# Side-chain substitutions in a minibinder for 6,7-dimethyl-8-ribityllumazine synthase

Our target was 6,7-dimethyl-8-ribityllumazine synthase from Gammaproteobacteria.

Target sequence: MNRVQKFSVGIIRTSWYEEKIEIIVNEITKHQNLKCEIIQVPGSLELAQAGKRLLQSKKSPLDALIFCGIVVRGQTSHYELVTTETFRSIGSLALEYPEVRMINNVFCVENKRQLENRIQKNTSNNVEALISSLVNS

Starting binder: SSLEAAIEALKLIFASFMQNLPPDVNDAQKKELKAEFKQFLKEAKKDPKKAFEKMTKFLAKFLKKANS

Nothing here was measured: every structure and every effect on binding was predicted by computer.

## 1. Ala6Leu, Asn20Glu and Leu63Asn

We begin with Ala6Leu, Asn20Glu and Leu63Asn, a mutant predicted to reduce affinity sharply. No reliable bound structure emerged. In the baseline, our starting design, Asn20 in the first helix had hydrogen-bonded to the target's Asn105, Leu63 in the third helix had rested against target Thr83, and Ala6 had grazed target Leu95 and Pro98. Glutamate lacks asparagine's side-chain donor, and asparagine lacks leucine's nonpolar surface, so either could have hurt.

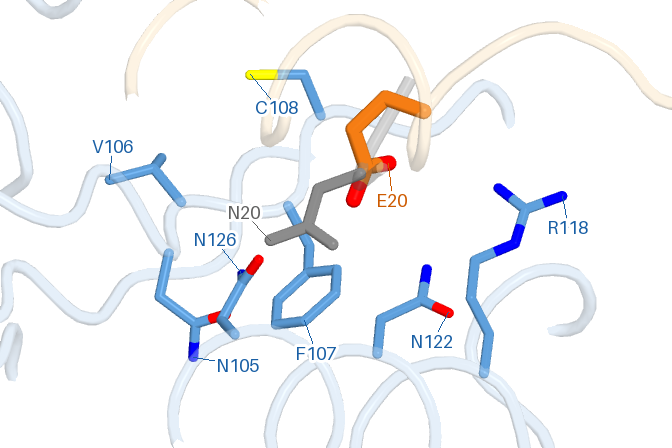
Asn20Glu near target Asn105, Phe107 and Cys108, with the old side chain gray, the new one orange and target residues blue. Dashes in these pictures mark polar contacts in a single prediction; the discussion ignores those that don't recur across predictions.

## 2. Ala6Gln, Leu59Ile and Lys64Ala

For Ala6Gln, Leu59Ile and Lys64Ala, the computed effect on binding was essentially nil. Gln6 reached the target's Leu95 and Pro98, hydrogen-bonding to the Leu95 backbone, while the binder's Asn20 lost its backbone bond with target Cys108. In the third helix, isoleucine kept leucine's contact with target Phe87, and Lys64 had only brushed target Glu80 anyway. The baseline stayed.

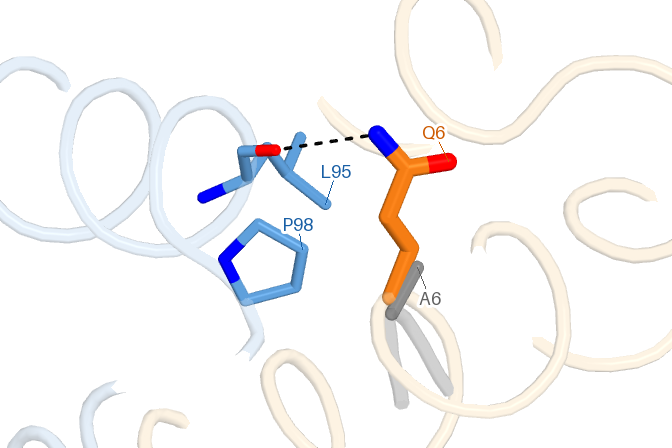
Ala6Gln beside target Leu95 and Pro98.

## 3. Lys49Arg

Lys49Arg, placed in the baseline, seemed inconsequential for predicted binding. This third-helix lysine had skimmed the target's Leu95, and arginine lay more fully against it. The charge was unchanged, the added contact was apparently worth little, and lysine remained.

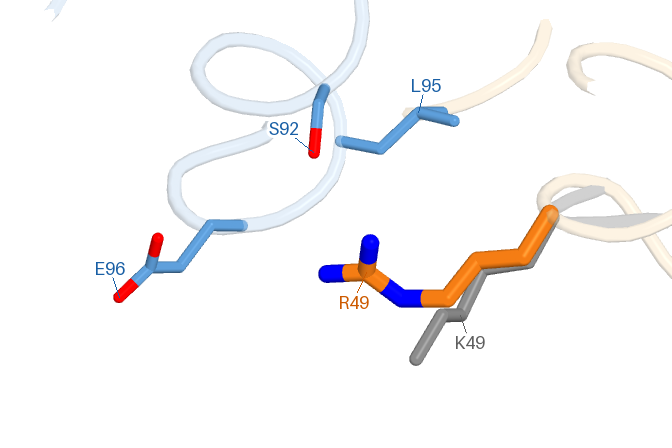
Lys49Arg near target Ser92, Leu95 and Glu96.

## 4. Ser16Lys, Pro23Lys and Phe52His

Following Ser16Lys, Pro23Lys and Phe52His, modelled affinity fell far below the baseline's. The complex could no longer be placed with confidence, so consider what was removed. Little Ser16 had hydrogen-bonded to the backbone of target Asn104. Pro23, in the binder's loop, had leaned on target Gln114 and Arg118, where lysine risked charge repulsion. And Phe52 had covered target Phe87, Arg88, Gly91 and Leu95, a largely nonpolar surface that probably suited histidine less.

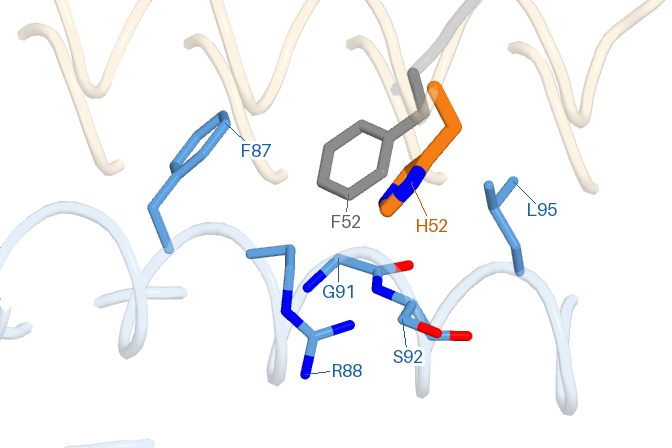
Phe52His, laid onto the earlier design's pose, near target Phe87, Arg88, Gly91 and Leu95.

## 5. Ala5Asp, Leu21Val and Ala60Leu

Next came Ala5Asp, Leu21Val and Ala60Leu, and predicted binding held steady. Alanine at binder position 60 had touched only target Thr84, whereas leucine extended to Glu80 and Leu81. Back in the loop, though, Val21 lost the backbone hydrogen bond to target Arg118. Asp5 still met target Pro98. Gain and loss may have cancelled, and nothing was carried forward.

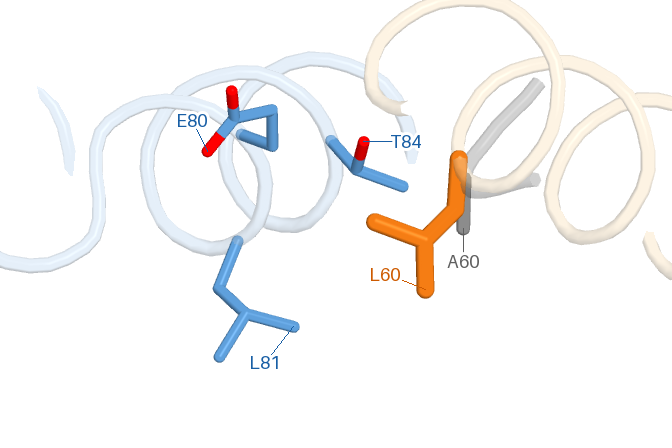
Ala60Leu beside target Glu80, Leu81 and Thr84.

## 6. Asn67Ser

The mutant Asn67Ser came out as affinity-enhancing in the prediction. At the end of the third helix, asparagine had hydrogen-bonded to the target's Arg73 and Glu80. Serine kept only Glu80. A short hydroxyl is a good partner for a carboxylate, but the contacts alone did not explain the gain. This became the baseline.

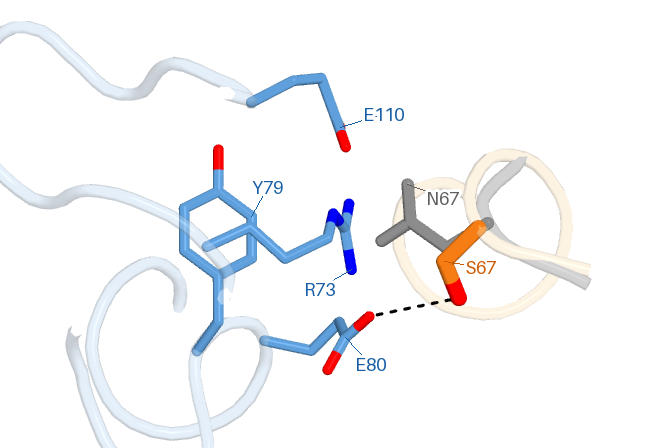
Asn67Ser near target Arg73 and Glu80.

## 7. Leu10Ala, Gln19Phe and Pro22Tyr

With Leu10Ala, Gln19Phe and Pro22Tyr, the computed effect on binding was strongly unfavorable. Ala10 scarcely reached target Leu95, which leucine had covered. Phe19 kept a backbone hydrogen bond to target Asn122 but left Asn126. The loop's Pro22 had nestled against target Cys108 and Val109, while tyrosine found no lasting partner. All three gave something up, so we could not blame just one.

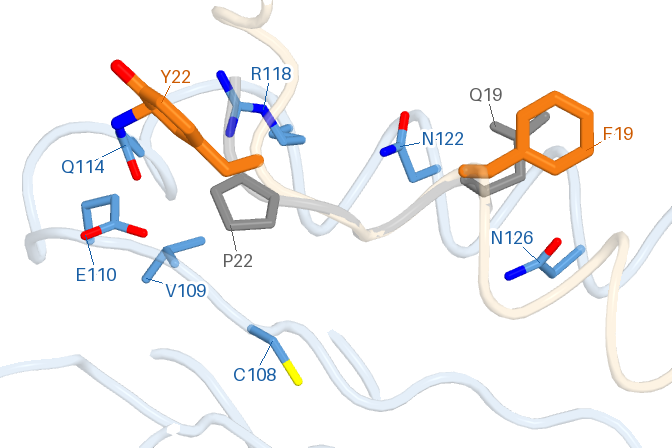
Pro22Tyr and Gln19Phe near target Cys108, Val109, Asn122 and Asn126.

## 8. Ala5Gly, Ala9Asn and Ala60Tyr

Ala5Gly, Ala9Asn and Ala60Tyr, added to the baseline, appeared favorable to predicted binding. Look at binder position 9. Alanine had simply touched target Ala94, but asparagine hydrogen-bonded to the backbones of Ala94, Val100 and Met102, and also to Arg101. An amide both donates and accepts hydrogen bonds, which suits exposed backbone.

Meanwhile, Gly5 traded contact with target Pro98 for a backbone bond to Arg101, and Tyr60 spread from target Thr84 onto Glu80 and Leu81. The binder's Glu8 also engaged target Arg101 and Ser133. The credit belonged to the set, and all three substitutions entered the baseline.

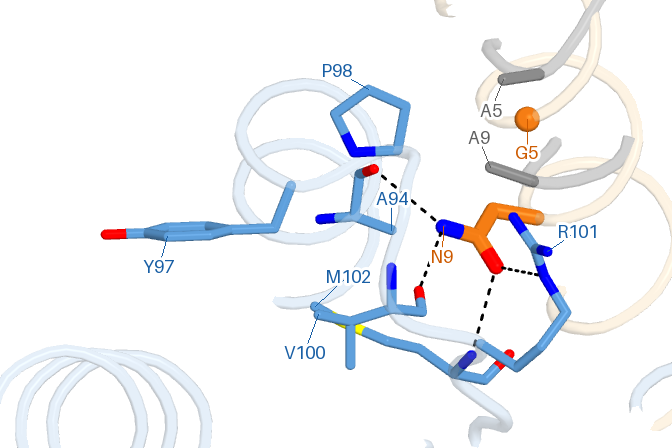
Ala9Asn and Ala5Gly near target Ala94, Pro98, Val100, Arg101 and Met102.

## 9. Glu32Gly

After Glu32Gly, modelled affinity stayed at the baseline level. This position lay in the binder's second helix, and neither residue made a persistent contact with the target. Glycine can destabilize a helix, but no cost was apparent here. Glutamate stayed.

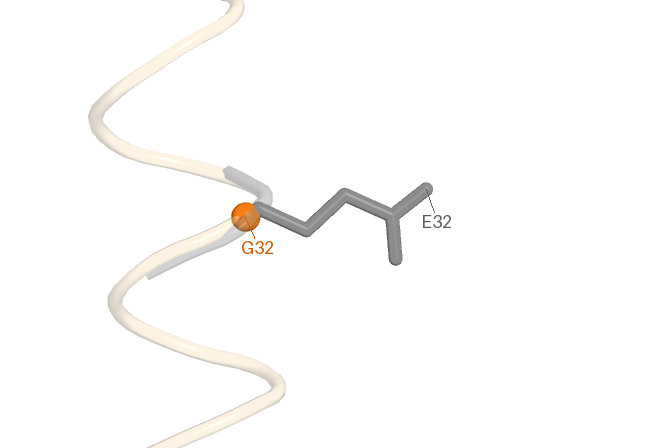
Glu32Gly, with no target residue close enough to be drawn.

## 10. Leu59Val

Then came Leu59Val, and predicted binding hardly moved. Valine still reached the target's Phe87, as isoleucine had earlier. That ring apparently accepted branched aliphatic neighbors of slightly different sizes, and the baseline kept its leucine.

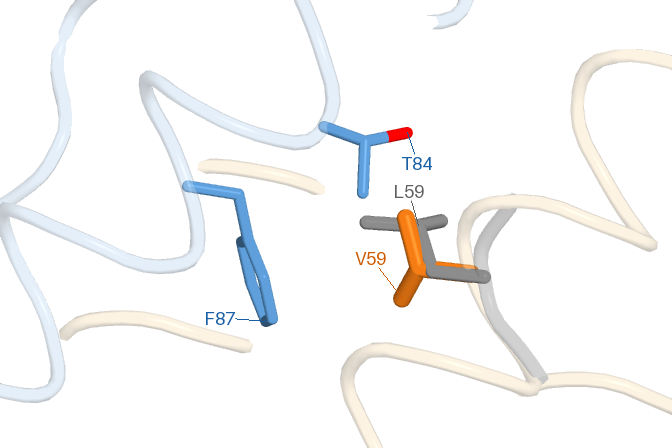
Leu59Val beside target Thr84 and Phe87.

## 11. Ile13Asn, Ala15Trp and Pro22Leu

The mutant with Ile13Asn, Ala15Trp and Pro22Leu fell into the affinity-reducing class, by prediction. In the first helix, Ile13 had sat against the target's hydrophobic Phe87, Ile90 and Met102; asparagine left them to bond with the Asn104 backbone. Leu22, like tyrosine before it, lost proline's hold around target Cys108. Trp15 gained contact with target Asn125 and Asn126, but the new contacts apparently did not repay the lost ones.

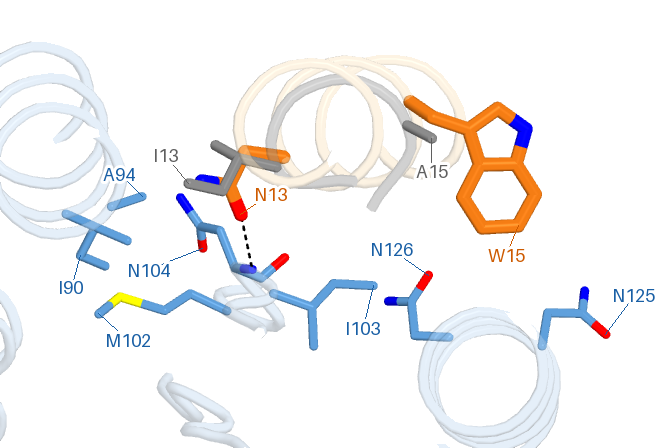
Ile13Asn and Ala15Trp near target Ile90, Met102, Asn104, Asn125 and Asn126.

## 12. Glu8Gln, Leu21Glu and Leu59Tyr

For Glu8Gln, Leu21Glu and Leu59Tyr, the computed effect on binding was unfavorable. Gln8 drew back from target Arg101 and Ser133, while Glu21 preserved the backbone bond to target Arg118. Tyr59 kept target Phe87 and added Thr84, yet the binder's Ile13 slipped off target Ile90 and Met102. Perhaps the larger ring crowded this hydrophobic cluster, though it was not tested alone.

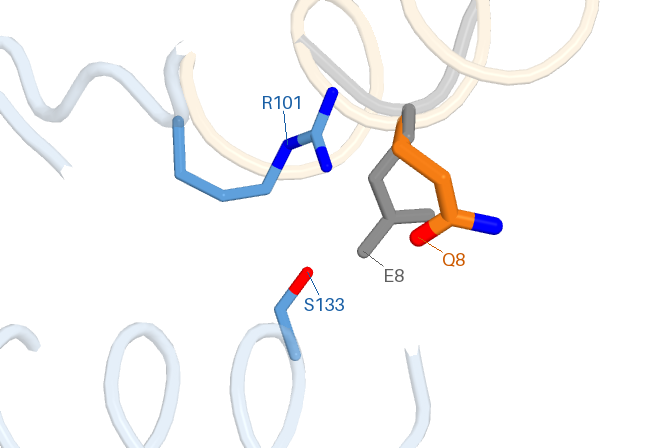
Glu8Gln beside target Arg101 and Ser133.

## 13. Ala6Tyr, Leu59Phe and Tyr60Thr

In the baseline, Ala6Tyr, Leu59Phe and Tyr60Thr together seemed very damaging to predicted binding. Thr60 hydrogen-bonded to target Thr84 but abandoned Glu80 and Leu81. Tyr6 pressed against target Ala94 and Leu95, and the binder's Leu10 lost Leu95. Phe59 still touched target Phe87, but once again an aromatic residue here coincided with Ile13 leaving target Met102. Added bulk may have displaced useful neighbors.

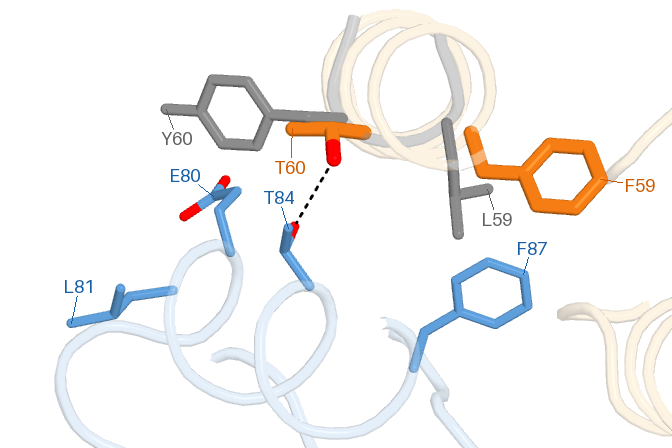
Tyr60Thr and Leu59Phe near target Glu80, Leu81, Thr84 and Phe87.

## 14. Glu8Gln, Ser16Gly and Phe52Met

With Glu8Gln, Ser16Gly and Phe52Met, modelled affinity matched the baseline's. This time Gln8 retained target Arg101 and Ser133, so a negative charge there seemed dispensable. Gly16 lost serine's hydrogen bonds to target Asn104 and Asn126. Met52 kept target Arg88 and Gly91 but let go of Phe87 and Leu95. I would infer that staying small at 16 and nonpolar at 52 mattered more than any one contact. None of these was adopted.

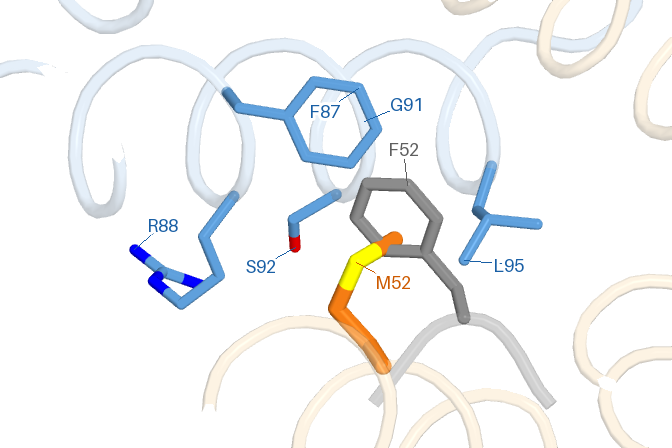
Phe52Met near target Phe87, Arg88, Gly91 and Leu95.

## 15. Lys49Arg

Lys49Arg was tried again, now in the updated baseline, and predicted binding held level. As before, arginine made fuller contact with the target's Leu95 than lysine did. Either basic residue apparently served, and lysine stayed.

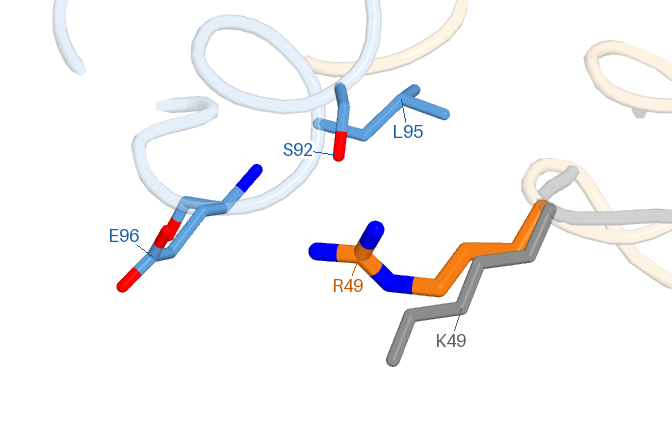
Lys49Arg beside target Ser92, Leu95 and Glu96.

## 16. Asn9Arg, Phe17Thr and Phe52Arg

The mutant with Asn9Arg, Phe17Thr and Phe52Arg was predicted to be strongly affinity-reducing. Arg9 exchanged asparagine's hydrogen bonds for a bond to the target's Pro98 backbone, and brought its positive charge close to target Arg101. Thr17, in the first helix, bonded to target Asn104 but lost Thr83. Arg52 bonded to target Ser92 while leaving Phe87, Arg88 and Gly91. Both charge repulsion and lost aromatic packing were plausible causes.

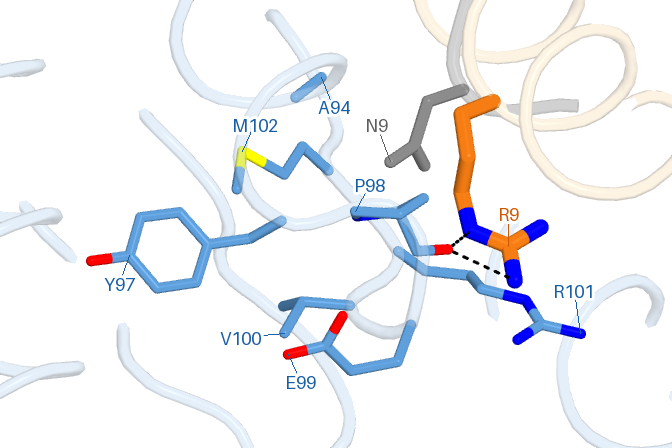
Asn9Arg near target Ala94, Pro98, Val100, Arg101 and Met102.

## 17. Asn9Gln, Leu59Gln and Lys64Asp

For Asn9Gln, Leu59Gln and Lys64Asp, the computed effect on binding was highly unfavorable. Gln9 kept the bonds to the target's backbone but no longer hydrogen-bonded to Arg101, and neither did the binder's Gly5. Gln59 put a polar amide against target Phe87. Asp64 replaced a lysine lying against target Glu80 with a like-charged group that hardly reached it. Many contacts survived, so the chemistry of the partners may have been the trouble.

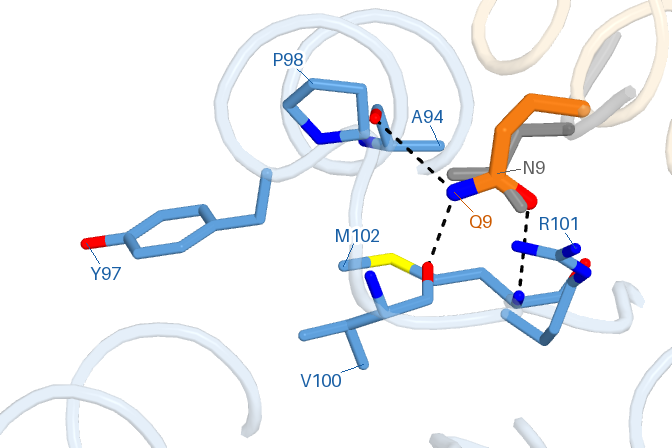
Asn9Gln near target Ala94, Val100, Arg101 and Met102.

## 18. Phe17Ala

Phe17Ala, on its own in the baseline, appeared unfavorable to predicted binding. Phenylalanine had spanned the target's Thr83, Phe87 and Asn104. Alanine lost Thr83 but kept the others, and even gained a backbone hydrogen bond with Asn104, while the binder's Gln19 formed new hydrogen bonds too. These evidently did not make up for the ring, probably because a methyl group buries so much less surface.

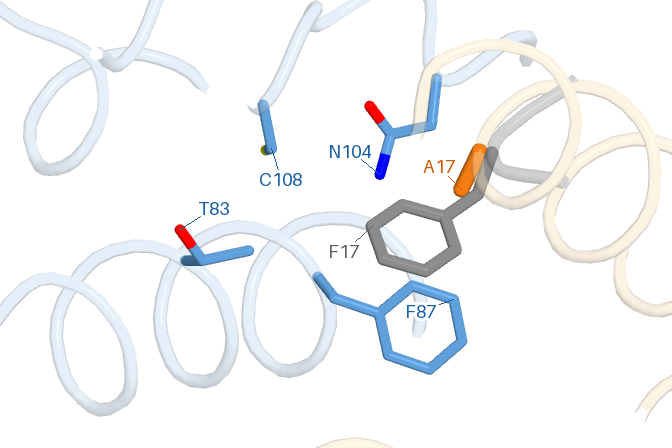
Phe17Ala near target Thr83, Phe87 and Asn104.

## What the predictions favor for this target

The best design was mutant 8, carrying Ala5Gly, Ala9Asn, Ala60Tyr and the earlier Asn67Ser. It was predicted to bind far better than the starting design, with a confidently modelled interface.

Final binder: SSLEGAIENLKLIFASFMQNLPPDVNDAQKKELKAEFKQFLKEAKKDPKKAFEKMTKFLYKFLKKASS

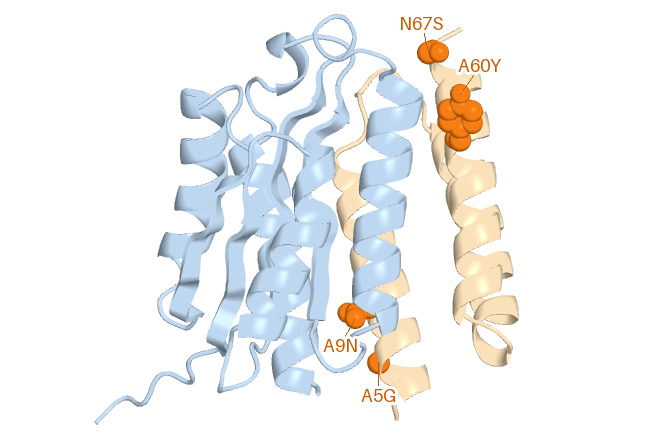
The whole final complex, with the target pale blue, the binder pale orange and the side chains that differ from the start as orange spheres.

So what did this target want? Above all, the predictions favored nonpolar cover around its Phe87, supplied by the binder's Ile13, Phe17, Phe52, Met55 and Leu59. Phe17 had the most direct support, since replacing it alone hurt. Position 52 tolerated methionine, and position 59 tolerated isoleucine or valine. Nearby, the binder's Leu10 covered target Leu95, and Leu12 lay against target Ile103, Ala129 and Leu130.

Around that core, the predictions favored short polar side chains: Asn9 for the target's backbone at Ala94, Val100 and Met102, Asn20 for its Asn105, and Ser67 for its Glu80. The best design also kept position 16 small, held prolines at 22 and 23 against the target, and carried Gly5 and a broad Tyr60, although those two helped only as part of a set.

The cautions came mostly from combined substitutions, so treat them as leads. The predictions argued against polar residues at binder positions 13, 17, 52 and 59, aromatic rings at 59, longer side chains at 9 and 16, and the loss of Pro22. They also suggested keeping like charges away from the target's Arg101 and Glu80. And they gave little reason to trade well-fitted nonpolar surface for an extra hydrogen bond.